# Mutating a nanobody against Microvirga phosphomevalonate kinase

Target, from Microvirga phosphomevalonate kinase: MTTFKIKSFADLEACFDEITEERLQDTARLLSSKGATDEEIRAEIAIQRQQFDRVKAEATGTARRGGESLQ

Starting nanobody, numbered sequentially rather than by an antibody scheme: QVQLQESGGGLVQAGGSLRLSCAASGGFSDIIVMAWFRQAPGKAREFAAGISKLGKMTDYEDSVKGRFTISRDNAKNTMYLQMNSLKPEDTAVYYCAAVRRRQLLSVDSEEAYDYWGKGTQVTVSS

Computed backbone of the complex, before any changes:
């Protein structure tokens, strides 16, 4: 992502959310191009979103323990 | 290729509001970052606000923070700048800017942007 200022924990979470949604849109486009049904796409997106949520929680937890708030 | 067209500028009294629009055509789906810059008379063009592809990340120049809100509607290929509590010092030509590629340049740098609109005049009277 082009460099936006990250001055708070909320900014860090927004950055992760931007990356997550872009990756999920890419997955949906790829599956659609391969003929997946809407139901199959939604199921895969739900799985990947859960994986991203776990990564986000771990990364933001590490940032909080690793030092002060970015704010 | 990518063409940007601003609209919504005009004359407004101090304390008033305006909403600028930037319509993009000719390849919008690959635009990653969009921004508003402004150029007051006799001054260099400066960053006002920027927004990421999906709108989750925004940045604002300090003097407009809290008064201006940037947004985008990717279904309409359009970016907006809601300007509230306008002041005479907000008088400027406002330019829409966009870039299609990820770069290591700051969102507030003119060099980060490949495409520019022609600008729309905003005049705030006291």
């Amino acid at each position: 992502m082009t460099t936006f200022k990250i001055k708070s924990f909320a900014d860090l979470e927004a950055c992760f959310d931007e990356i997550t949604e872009e990756r999920l849109q890419d997955t949906a486009r790829l599956l659609s191009s391969k003929g997946a049904t809407d139901e199959e796409i939604r199921a895969e997106i739900a799985i990947q979103r859960q994986q991203f949520d776990r990564v986000k929680a771990e990364a933001t937890g590490t940032a909080r323990r690793g030092g002060e708030s970015l704010q | 290729q990518v063409q940007l067209q601003e609209s919504g500028g005009g004359l407004v009294q101090a304390g008033g509001s305006l909403r600028l629009s930037c319509a993009a055509s000719g390849g919008f789906s690959d635009i990653i970052v969009m921004a508003w810059f402004r150029q007051a008379p006799g001054k260099a063009r400066e960053f006002a606000a920027g927004i990421s592809k999906l709108g989750k990340m925004t940045d604002y120049e300090d003097s407009v923070k809290g008064r201006f809100t940037i947004s985008r509607d990717n279904a309409k290929n359009t970016m907006y700048l809601q300007m509230n509590s306008l002041k005479p010092e907000d008088t400027a030509v406002y330019y829409c800017a966009a870039v299609r590629r990820r770069q290591l340049l700051s969102v507030d740098s003119e060099e980060a942007y490949d495409y520019w609109g022609k600008g729309t005049q905003v005049t705030v009277s006291s």

Every structure and effect described here is a computed prediction, not a measurement.

## L54F/L104D

L54F/L104D is predicted to be very helpful and becomes the reference. In CDR2, F54 keeps leucine's contacts, lying against target E18, E21, E22 and Q25 with a backbone hydrogen bond to E18. A broad ring may cover this helical surface better. In CDR3, D104 gives up a marginal contact with target T3. Either mutation could supply the gain.

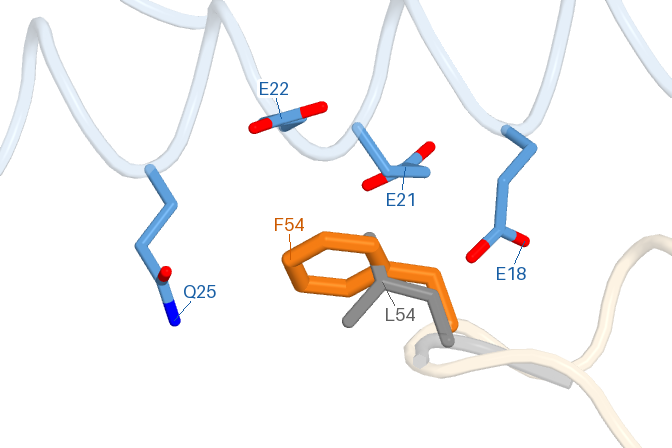
L54F beside target E18, E21, E22 and Q25, with the old side chain gray, the new one orange and the target blue. Throughout, dashed lines are the polar contacts of just the one model drawn; the text follows the consensus of the predictions, so the two can differ.

## F54S/Q103S/L105F

F54S/Q103S/L105F is expected to hurt badly. The model cannot place this binder reliably. Serine is probably too small to cover the helix as F54 does, but the CDR3 mutations, near target T2 and T3, may also matter.

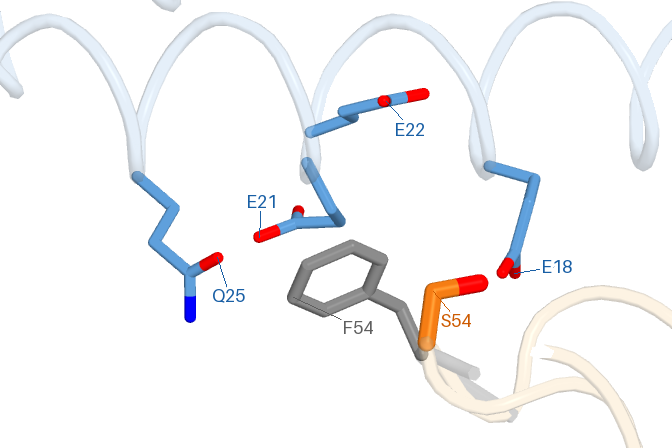
F54S overlaid on the reference pose, with target E18, E21, E22 and Q25.

## F54L/Q103N/D104G

F54L/Q103N/D104G is predicted to be very harmful, and no dependable pose emerges. Besides losing the ring, the design gains a glycine that could loosen CDR3.

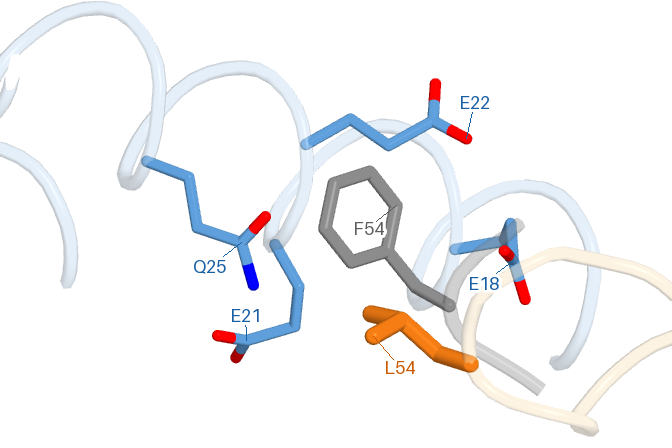
F54L with target E18, E21, E22 and Q25.

## F54Y/R102I/S106Y

A large loss is expected from F54Y/R102I/S106Y. The binding mode becomes uncertain. Tyrosine preserves the ring, but isoleucine cannot form R102's salt bridge to target E22, and Y106 adds bulk near target T2 and T3. Tyrosine at 54 therefore cannot be judged separately.

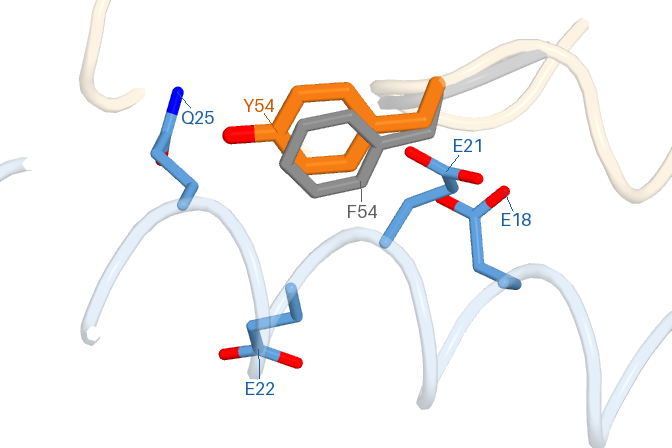
F54Y overlaid on the reference pose, with target E18, E21, E22 and Q25.

## S52V/T58R/S106D

S52V/T58R/S106D is also expected to hurt severely, leaving the complex poorly defined. In the reference, binder S52 sits against target F4 and hydrogen-bonds to E18. Valine lacks the hydroxyl for such a bond, while the other mutations put charges at the interface's edge.

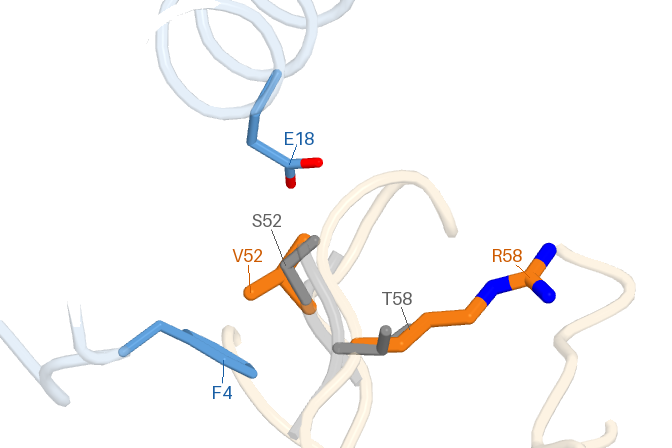
S52V and T58R overlaid on the reference pose, with target F4 and E18.

## F54L/Q103N

F54L/Q103N is predicted to be strongly harmful. L54 no longer reaches target Q25, while N103 gains hydrogen bonds to target T2 and the M1 backbone. Binder D104 is still present, which hints that the ring contributed to the first gain, although N103 clouds the comparison.

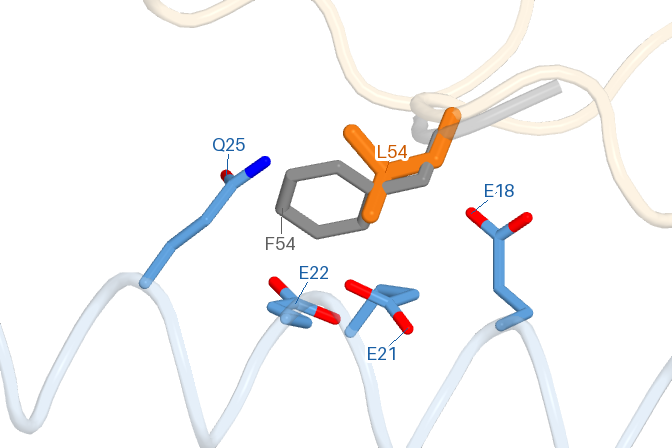
F54L with target E18, E21, E22 and Q25.

## S52E/V107H

The pair S52E/V107H is expected to hurt greatly. No convincing pose is found. E52 would bring a negative charge beside target E18. Histidine may also fit poorly where binder V107 rests on target T3 and F4 and pairs with the T3 backbone.

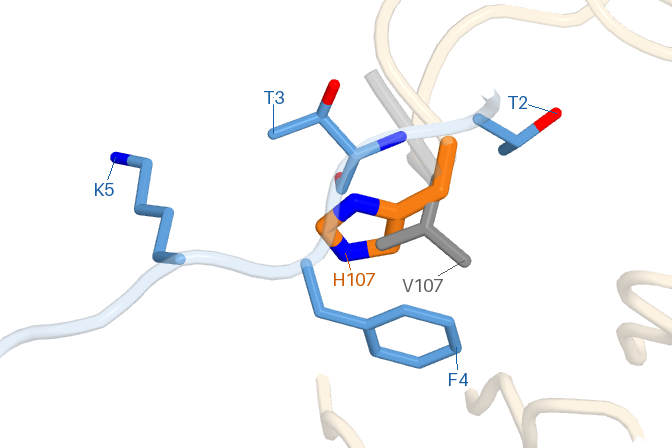
V107H overlaid on the reference pose, with target T2, T3, F4 and K5.

## V33I/G50K/S52V

V33I/G50K/S52V is predicted to be very harmful, and the binder docks differently. All three positions originally border target F4. Now I33 meets target F9, K50 hydrogen-bonds to the I6 backbone, and V52 lies against I6 and L12. The larger side chains may leave too little room for F4 in the original arrangement.

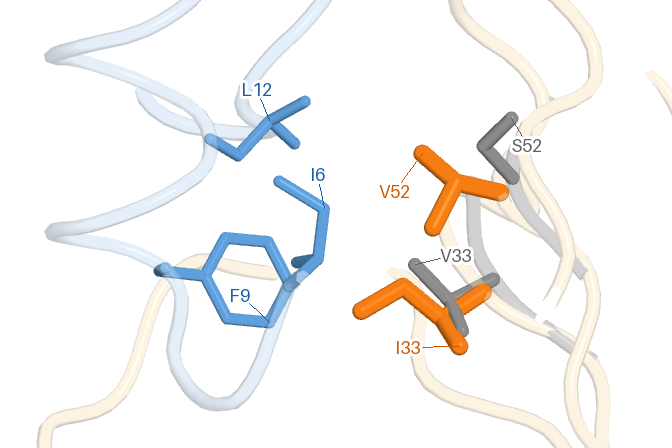
S52V and V33I with target I6, F9 and L12, the old binder overlaid on the new pose.

## F54L/D104Y

F54L/D104Y is expected to hurt considerably. L54 touches the same target residues as F54, and Y104 only grazes target M1. These contacts do not explain the loss, though it again accompanies removal of the ring at 54.

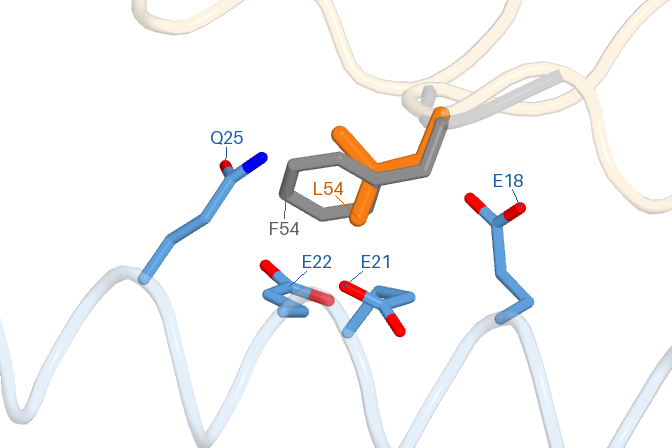
F54L with target E18, E21, E22 and Q25.

## F54L/K56G

Combining F54L with K56G is predicted to be highly harmful. The binder's placement is unresolved. In the reference, binder K56 lies along target D17, E18 and E21, an acidic patch that suits lysine. Glycine removes both the long chain and its charge, plausibly compounding the loss of F54.

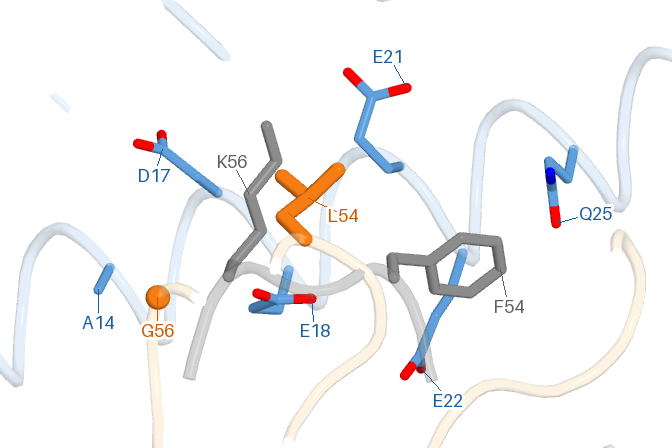
F54L and K56G with target A14, D17, E18, E21, E22 and Q25.

## S29F/D59N/Q103H

S29F/D59N/Q103H is expected to help, and it becomes the new reference. N59 keeps aspartate's contact with target F4, adds one with K5 and hydrogen-bonds to the K5 backbone. Unlike a carboxylate, its amide can donate such a bond.

H103 turns a glancing contact with target T2 into a backbone-to-backbone hydrogen bond, and binder M57 now reaches target I6. F29, in CDR1, makes no lasting contact. A closer fit to the target's N-terminal segment may explain the gain, but no single mutation can be credited.

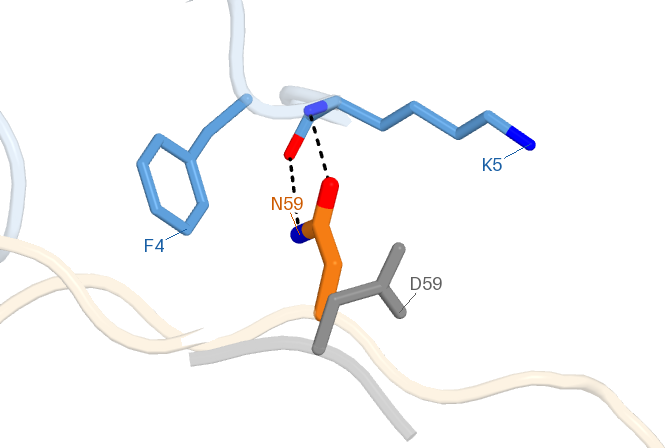
D59N with target F4 and K5.

## F54R/L105N

F54R/L105N is predicted to be very harmful and yields no reliable pose. Arginine might seem suited to the target's glutamates, but it may not reproduce the ring's packing. L105N also alters a residue whose backbone now bonds to that of target T3.

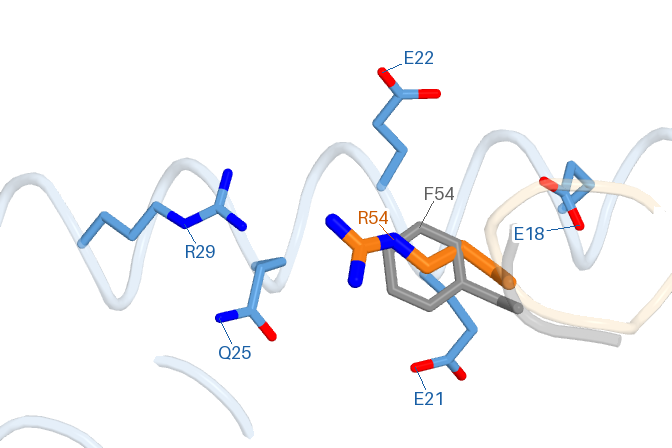
F54R with target E18, E21, E22, Q25 and R29.

## F54L/H103Q/D104Q

A steep decline is expected with F54L/H103Q/D104Q. L54 retains the ring's partners, but Q103 loses the backbone bond to target T2, and Q104 only brushes T3. Binder K53 loses its bond to target Q25, although it also escapes the like charge of R29, and binder M57 leaves target I6. Both loops appear to sit less snugly.

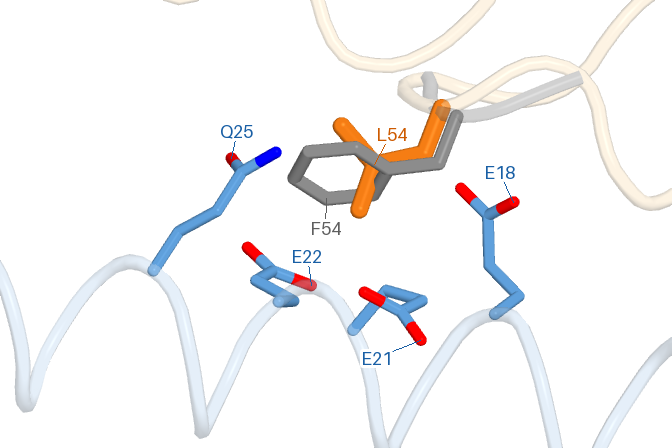
F54L with target E18, E21, E22 and Q25.

## G50R/T58L/N59A

G50R/T58L/N59A is expected to hurt markedly, and the pose shifts. R50 forms a salt bridge with target E22 but approaches the positive R29. L58 skims E22, and A59 lacks N59's contacts with target F4 and K5. As with lysine, a long side chain at 50 may crowd F4.

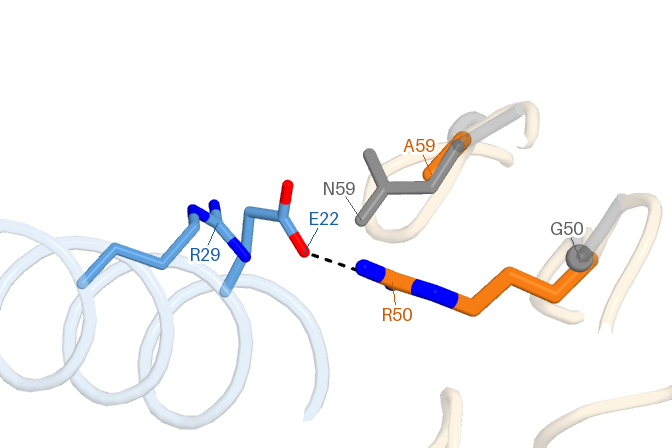
G50R and N59A with target E22 and R29, the old binder overlaid on the new pose.

## V33K/K53N/V99T

V33K/K53N/V99T is predicted to be harmful, though less so than the other losses. K33 still meets target F4, but both it and T99 lose touch with T2. N53 keeps the backbone bond to target E18 and drops the bond to Q25. Removing the like charge near target R29 apparently does not compensate.

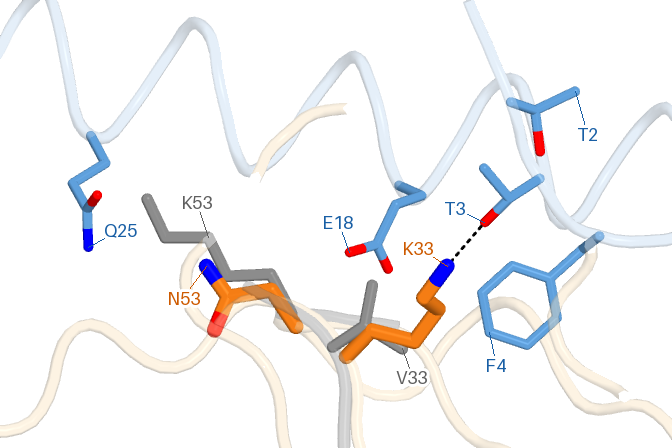
V33K and K53N with target T2, T3, F4, E18 and Q25.

## R102Y/V107F

R102Y/V107F is expected to do serious harm. The model settles on no clear arrangement. Tyrosine cannot replace the salt bridge to target E22 made by R102, which also rests on target M1. Phenylalanine may be too bulky for V107's place against target F4.

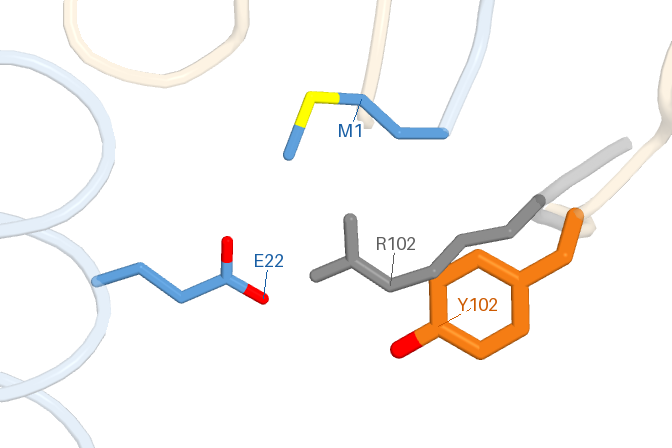
R102Y overlaid on the reference pose, with target M1 and E22.

## S52N/M57I

S52N/M57I is predicted to be very harmful, with the docking left in doubt. Flexible binder M57 fits among target F4, I6, A14 and C15, which branched isoleucine may not manage. Asparagine is polar but may be too large for S52's spot between target F4 and E18.

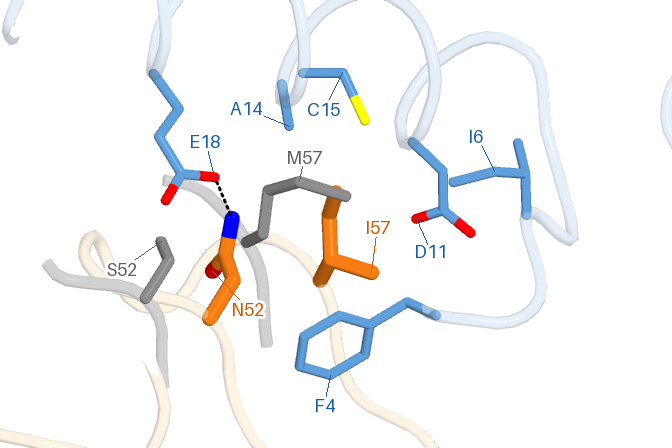
M57I and S52N with target F4, I6, D11, A14, C15 and E18.

## G50D/I51Q/G55S

G50D/I51Q/G55S is expected to hurt substantially and gives no trustworthy pose. The original residues make only faint contact, 50 and 51 with target F4 and 55 with E18. Replacing two glycines and a hydrophobic residue may instead distort CDR2.

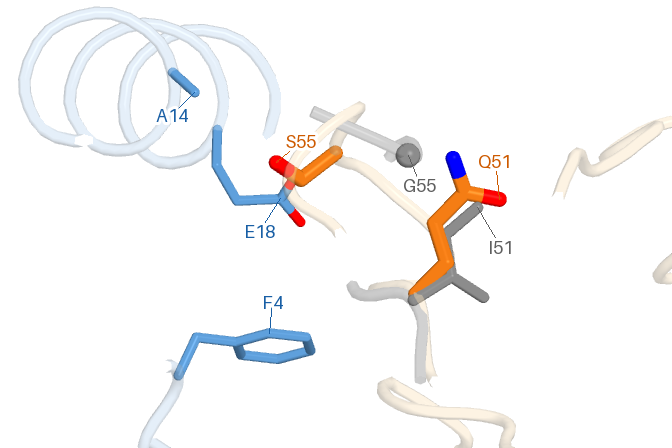
G55S and I51Q overlaid on the reference pose, with target F4, A14 and E18.

## What this target wants from a binder

The best design carries S29F/L54F/D59N/Q103H/L104D. It is predicted to be much better than the start, with moderate confidence in its interface.

Final sequence: QVQLQESGGGLVQAGGSLRLSCAASGGFFDIIVMAWFRQAPGKAREFAAGISKFGKMTNYEDSVKGRFTISRDNAKNTMYLQMNSLKPEDTAVYYCAAVRRRHDLSVDSEEAYDYWGKGTQVTVSS

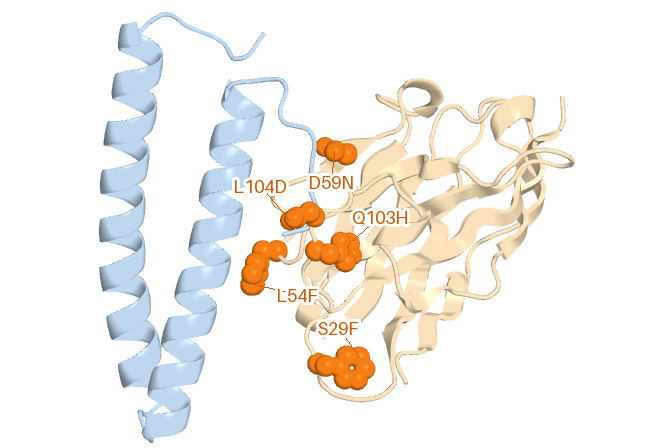
The final complex, with the target pale blue, the binder pale orange and side chains that differ from the start as orange spheres.

The predictions favor a binder that holds two target surfaces, although mutations were always combined, so each position's preference is an inference. On the acidic helix, they favor aromatic F54 across target E18, E21, E22 and Q25, small polar S52 bonded to E18, and positive K56 and R102 beside the carboxylates.

At the target's N-terminal segment, they favor compact hydrophobic V33 and V107 and flexible M57 around target F4. The amide of binder N59 bonds to the target K5 backbone, while the backbones of binder H103, L105 and V107 pair with target T2 and T3.

The predictions disfavor designs that replace F54, enlarge binder positions 50, 52 or 107, or remove the positive charge at 56 or 102. A new hydrogen bond or salt bridge is not expected to be enough when existing packing is lost.